The target is a membrane-associated protein from Burkholderiales, possibly a single domain of it: MTAKTFKLVTIYCEAVLESRVIEVFDRLGIVGYTVTECRGRGTHGVRSGNWRMSANVRIEVMCDVDTSDRLNEALMPYDRDYGLLVVRSDVEVLN

The starting binder is a nanobody: QVQLQESGGGLVQAGGSLRLSCAASGNTDNIFNMGWYRQAPGKEREFVAAINNFGATKYADSVKGRFTISRDNAKNTVYLQMNSLKPEDTAVYYCASSAQKYWGQGTQVTVSS

Structure prediction before any mutation:
């Protein structure tokens, strides 16, 4: 096997939740992530918000499947209360 | 289905050095993150250092500049080089992986003054 398959967890939320997500990363020992400012529209309402009052972020973490399961579990309370979306995809690391 | 085994602990005088190893076995192809934690008597377990598959690292403030985490992917082994050891570094050191799903049994580090 020449390429390894990992998970990419993508978290969409309002920017005010970023620090909460990072606290979860710290608790779980997750290092290495990317944060991107973003806009969007979804079924849970507008993700773009007013650019000054309700900015949104996309947070990306590459990890193993066990880590992705634990991360989703840890973020679940925020999903119900704060409109946080967690998705997971399969990725191959080519280099 | 991952087993972690620490080694390299022992007794060392303040100012000395130790190198801890954590060897992973079992389903190691799926391990992305590994790290070190420690627990002193009567205290809660605390984070020390972590490293991922890309070599990104994080250190607790108390060990920055003195400890270095590294990884040998061919051996599925993570190392903690501990320099300039202090008595307050005395603890059981644990290896963990996969967001703390898997833990080793721990290795004792004792730093005498």

Residues are numbered sequentially along each chain, without an antibody numbering scheme. The site combines target strand residues such as F6 and M62, loop residues V31 and D64, and helical stretches at D26–L28 and D66–R70. The nanobody meets it with all three binding loops, CDR1, CDR2 and CDR3.

All structures and binding effects here come from computation, not experiment. Each step makes one swap in the binder and is compared with the reference, the best design so far.

## Step 1: F54N

Q: In CDR2, F54 rests against the target's M62 and V93. What does F54N do?

A: It is predicted to be harmless. The smaller, polar asparagine only grazes M62, which suggests the ring's contacts contribute little.

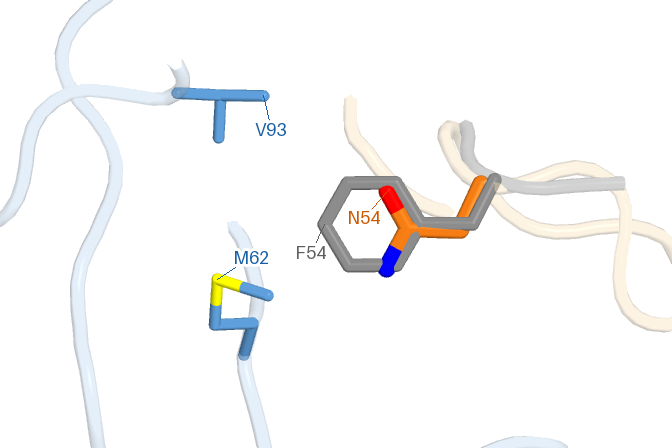
F54N near target M62 and V93, with the old side chain gray, the new one orange and target residues blue. These views use one predicted model apiece and draw its polar contacts as dashes; a bond that most other predictions lack is treated as absent in the text.

## Step 2: S98R

Q: S98 in CDR3 lightly brushes target D64, D66, T67 and R70. How does S98R fare?

A: It is predicted to bind worse. Arginine lies against D64 and D66 and forms a salt bridge with D66, while binder K58 moves against D26. However, binder F32 and Y102 lose their hydrogen bonds to D64 and D66, and A99 leaves L28. The long side chain may displace its neighbours.

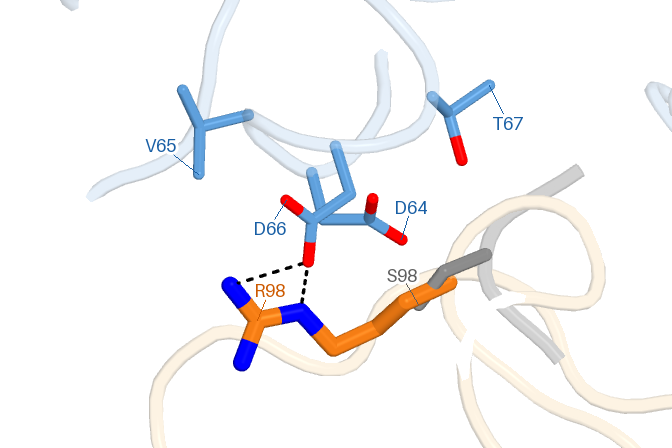
S98R beside target D64, V65, D66 and T67.

## Step 3: A99P

Q: A99 in CDR3 nestles against target L28, T67 and R70, with a backbone hydrogen bond to R70. What follows from A99P?

A: It is predicted to impair binding severely. No reliable bound arrangement emerges, so contacts cannot explain the result. Proline's ring may be too bulky or restrictive for this snug spot.

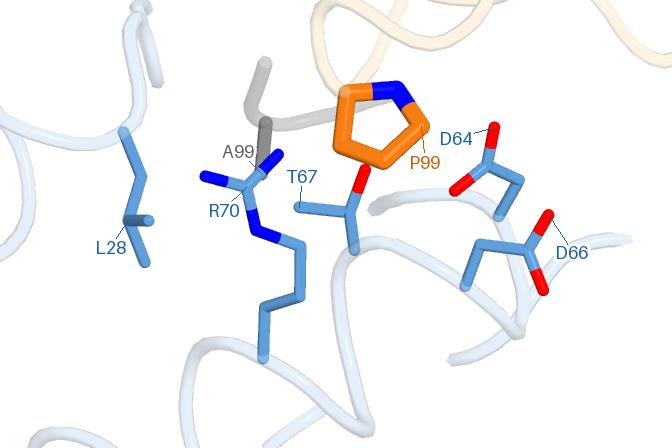
A99P with target L28, D64, D66, T67 and R70.

## Step 4: Y102L

Q: Y102 in CDR3 hydrogen-bonds to target D66. What is the effect of Y102L?

A: The design is predicted to bind worse. Leucine has no hydroxyl to offer and makes no lasting contact with the target, with nothing evident to compensate.

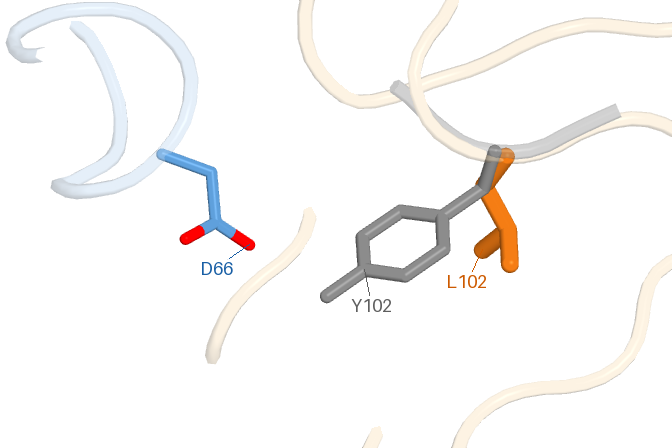
Y102L near target D66.

## Step 5: I51V

Q: I51 in CDR2 just skims target V31. Does I51V matter?

A: Predicted binding is about the same. Valine skims V31 too, so the extra carbon of isoleucine probably does little at the interface.

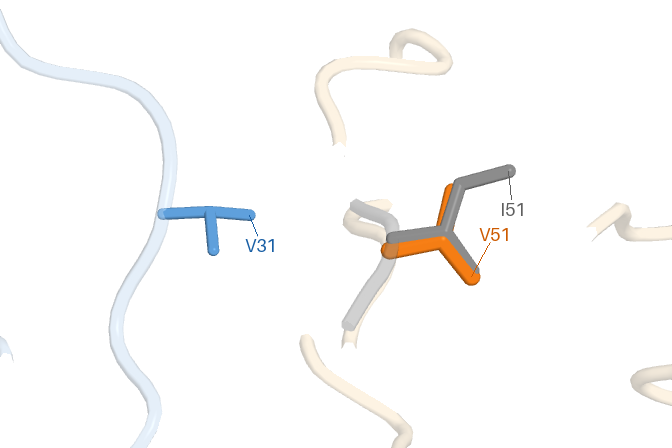
I51V next to target V31.

## Step 6: F54Y

Q: The reference still has F54 against target M62 and V93. What about F54Y?

A: This swap is predicted to be neutral. Tyrosine keeps M62 and gives up V93. Together with F54N, this points to a tolerant position.

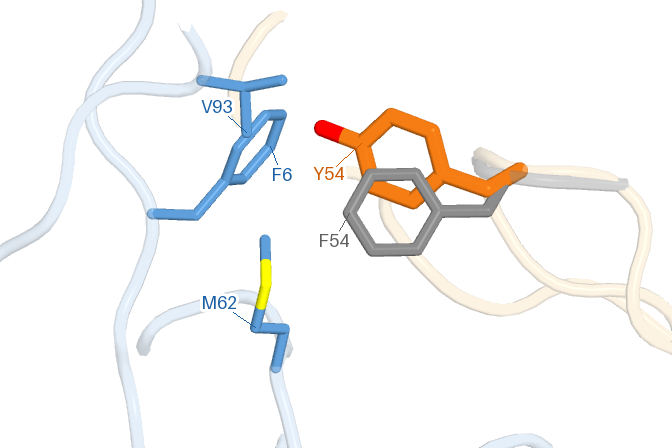
F54Y with target F6, M62 and V93.

## Step 7: A99L

Q: A99 sits among target L28, T67 and R70. How does A99L turn out?

A: It is predicted to be very harmful. As with proline, the complex cannot be modelled with confidence. Both replacements are larger than alanine, so lack of room is a plausible cause.

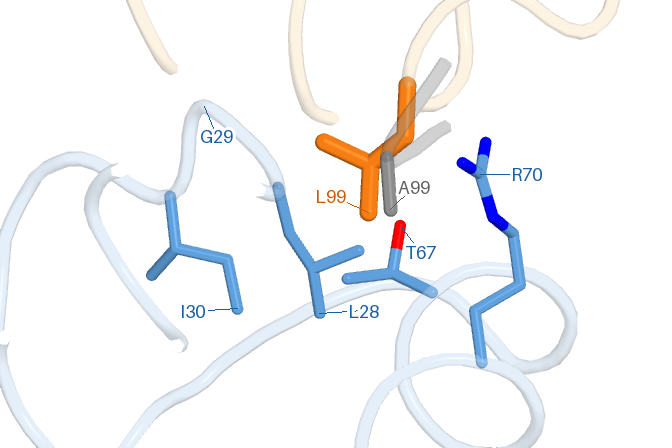
A99L with target L28, G29, I30, T67 and R70.

## Step 8: D29T

Q: D29 in CDR1 has no consistent contact with the target. What comes of D29T?

A: Predicted binding hardly changes. Threonine comes just within reach of target F6, but at this fringe neither that touch nor the lost charge seems to matter.

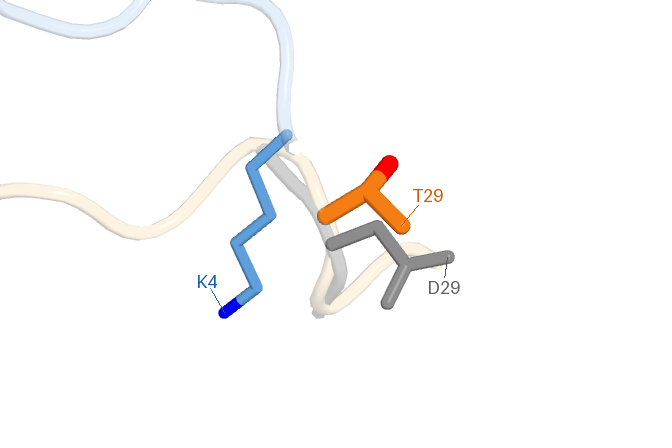
D29T near target K4.

## Step 9: A56M

Q: A56 in CDR2 makes glancing contact with target V31 and G32. What does A56M bring?

A: The swap is predicted to be harmless. Methionine settles against G32, but a glycine offers little surface to bury, which may be why nothing is gained.

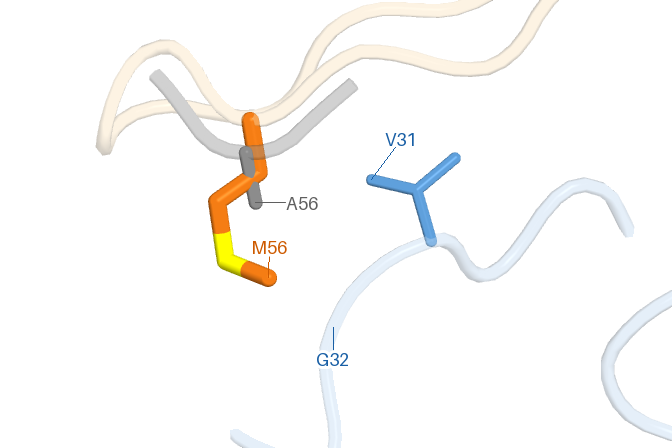
A56M beside target V31 and G32.

## Step 10: N53E

Q: N53 in CDR2 grazes target F6. How does N53E compare?

A: It is predicted to bind about as well. Glutamate leans on F6 and forms a salt bridge with target K4. The cost of taking water away from both charges may cancel their attraction.

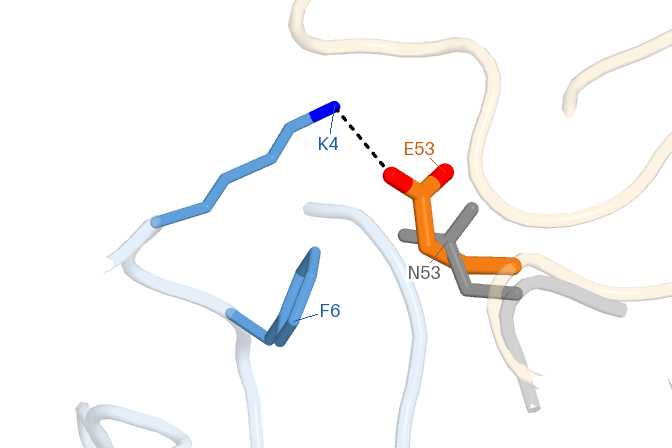
N53E with target K4 and F6.

## Step 11: K101W

Q: K101 in CDR3 lies along target D66 and forms a salt bridge with it. What happens with K101W?

A: It is predicted to impair binding. Tryptophan covers D66 and R70, and binder S98 gains a hydrogen bond to D64, but the salt bridge is gone. This acidic spot seems to prefer a positive partner to a broad ring.

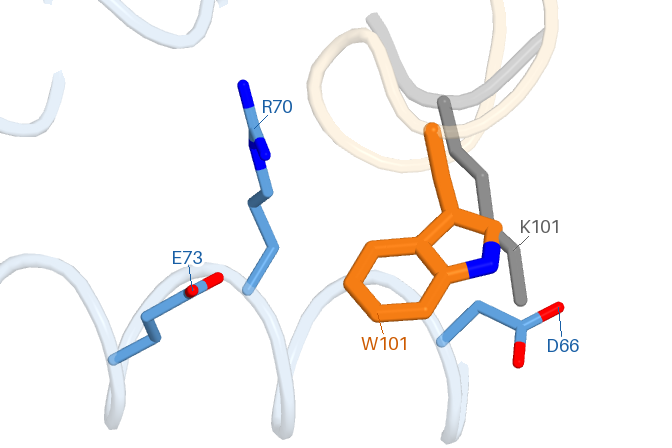
K101W with target D66, R70 and E73.

## Step 12: N53V

Q: N53 remains in faint contact with target F6. What does N53V do?

A: No real change in binding is predicted. Valine makes firmer contact with F6, but this small hydrophobic patch is apparently not enough to count.

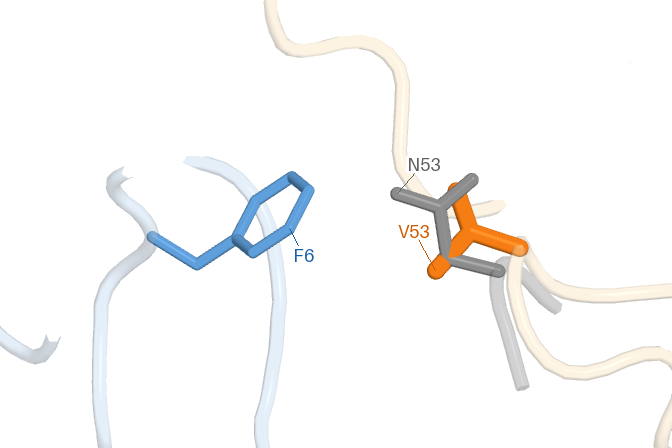
N53V beside target F6.

## Step 13: N53Y

Q: Starting again from N53 and its light touch on target F6, how does N53Y fare?

A: It is predicted to bind better and becomes the reference. Tyrosine lies against both K4 and F6. Glutamate reached both without benefit, so the advantage probably lies in the flat ring, which can cover phenylalanine and lysine's carbon chain without desolvating a charge of its own.

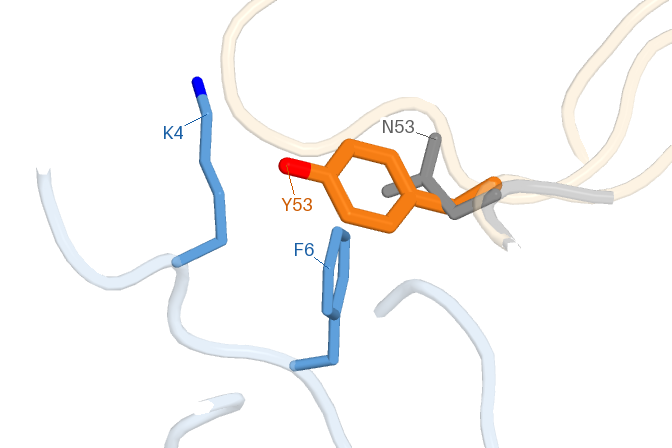
N53Y with target K4 and F6.

## Step 14: S98N

Q: In the reference, now carrying N53Y, S98 brushes target D64, D66, T67 and R70. What is the effect of S98N?

A: It is predicted to improve binding and is carried forward. Asparagine fits against D64 and D66 and hydrogen-bonds to both. Binder F32 and Y102 lose their hydrogen bonds, as they did with arginine, so those losses alone do not decide the outcome. A compact amide probably suits this space better, and A99 stays against L28.

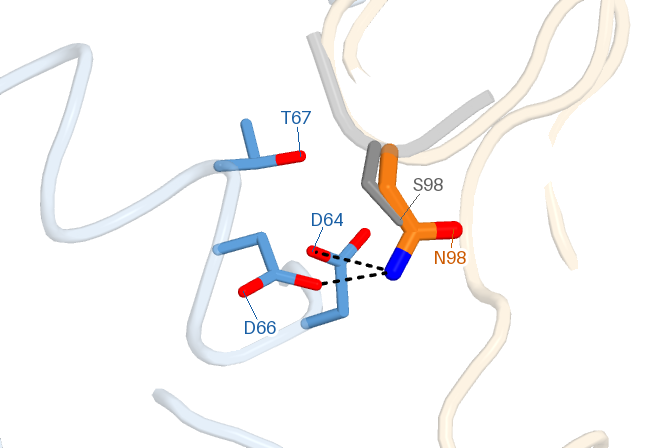
S98N with target D64, D66 and T67.

## Step 15: F32E

Q: F32 in CDR1 presses against target F6, M62, C63 and D64. What does F32E do on top of N53Y/S98N?

A: It is predicted to be helpful and joins the reference. Glutamate keeps those contacts and restores the backbone hydrogen bond to D64, although its charge sits close to that aspartate. Elsewhere, binder D29 gains a backbone hydrogen bond to K4, N33 bonds to T67, and F54 reaches F6. A99 no longer rests on R70, and Q100 loses its backbone bond to it. With like charges so close, the gain may come from the binder reseating itself more than from glutamate's own chemistry.

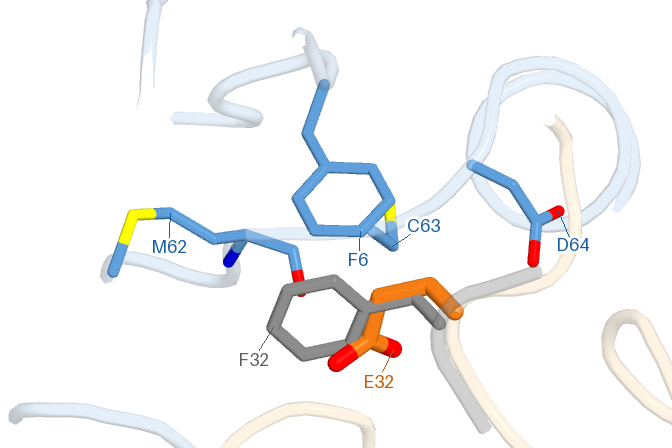
F32E with target F6, M62, C63 and D64.

## Step 16: N33D

Q: N33 in CDR1 now hydrogen-bonds to target T67. What follows from N33D?

A: The design is predicted to bind far worse. Aspartate loses T67 and only skims G29. Binder N30 and E32 lose their hydrogen bonds to D66 and D64, and new contacts with K4, F6 and R70 do not make up for it. Removing a hydrogen-bond donor and adding another negative charge near the acidic patch probably pushes the loop out of place.

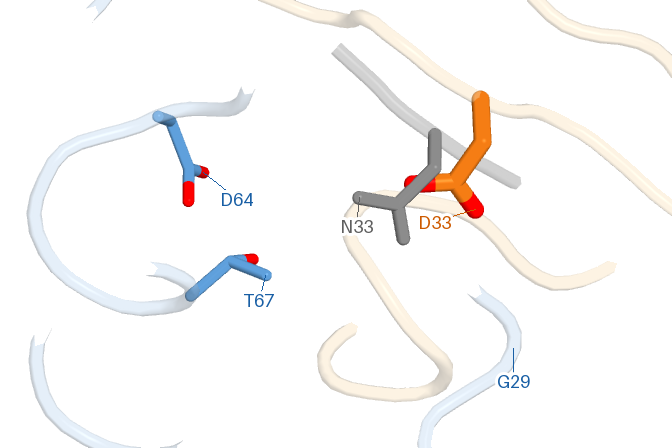
N33D with target G29, D64 and T67.

## The resulting design

The best design carries F32E/N53Y/S98N and is predicted to bind far better than the start, with a confidently modelled interface: QVQLQESGGGLVQAGGSLRLSCAASGNTDNIENMGWYRQAPGKEREFVAAINYFGATKYADSVKGRFTISRDNAKNTVYLQMNSLKPEDTAVYYCASNAQKYWGQGTQVTVSS

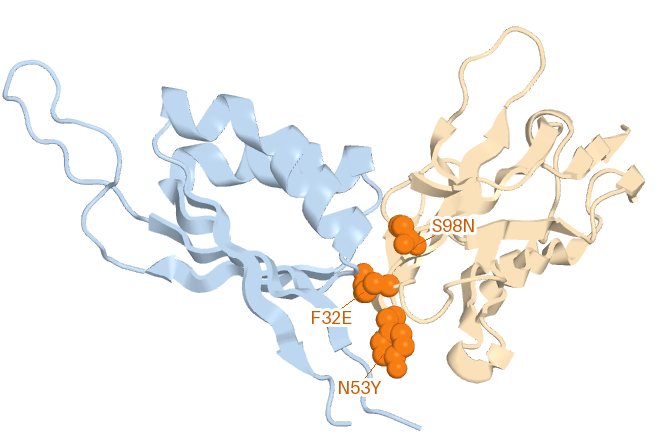
The whole final complex, with the target pale blue, the binder pale orange and side chains that differ from the start as orange spheres.

## What this target wants

Around target D64, D66 and T67, the predictions favor well-placed polar partners: asparagine at binder positions 33 and 98, and lysine at 101. They also favor keeping alanine at 99, tucked against L28 and T67, and tyrosine at 53, across K4 and F6. Glutamate is preferred to phenylalanine at 32, though the reason is uncertain. Binder K58 keeps its salt bridge to D26, but no step tests its worth.

Positions 29, 51, 54 and 56 tolerate the swaps tried. The predictions argue against larger residues at 99, arginine at 98, aspartate at 33, tryptophan at 101 and leucine at 102. A new salt bridge alone is no guarantee of better predicted binding here, and fit appears to matter more.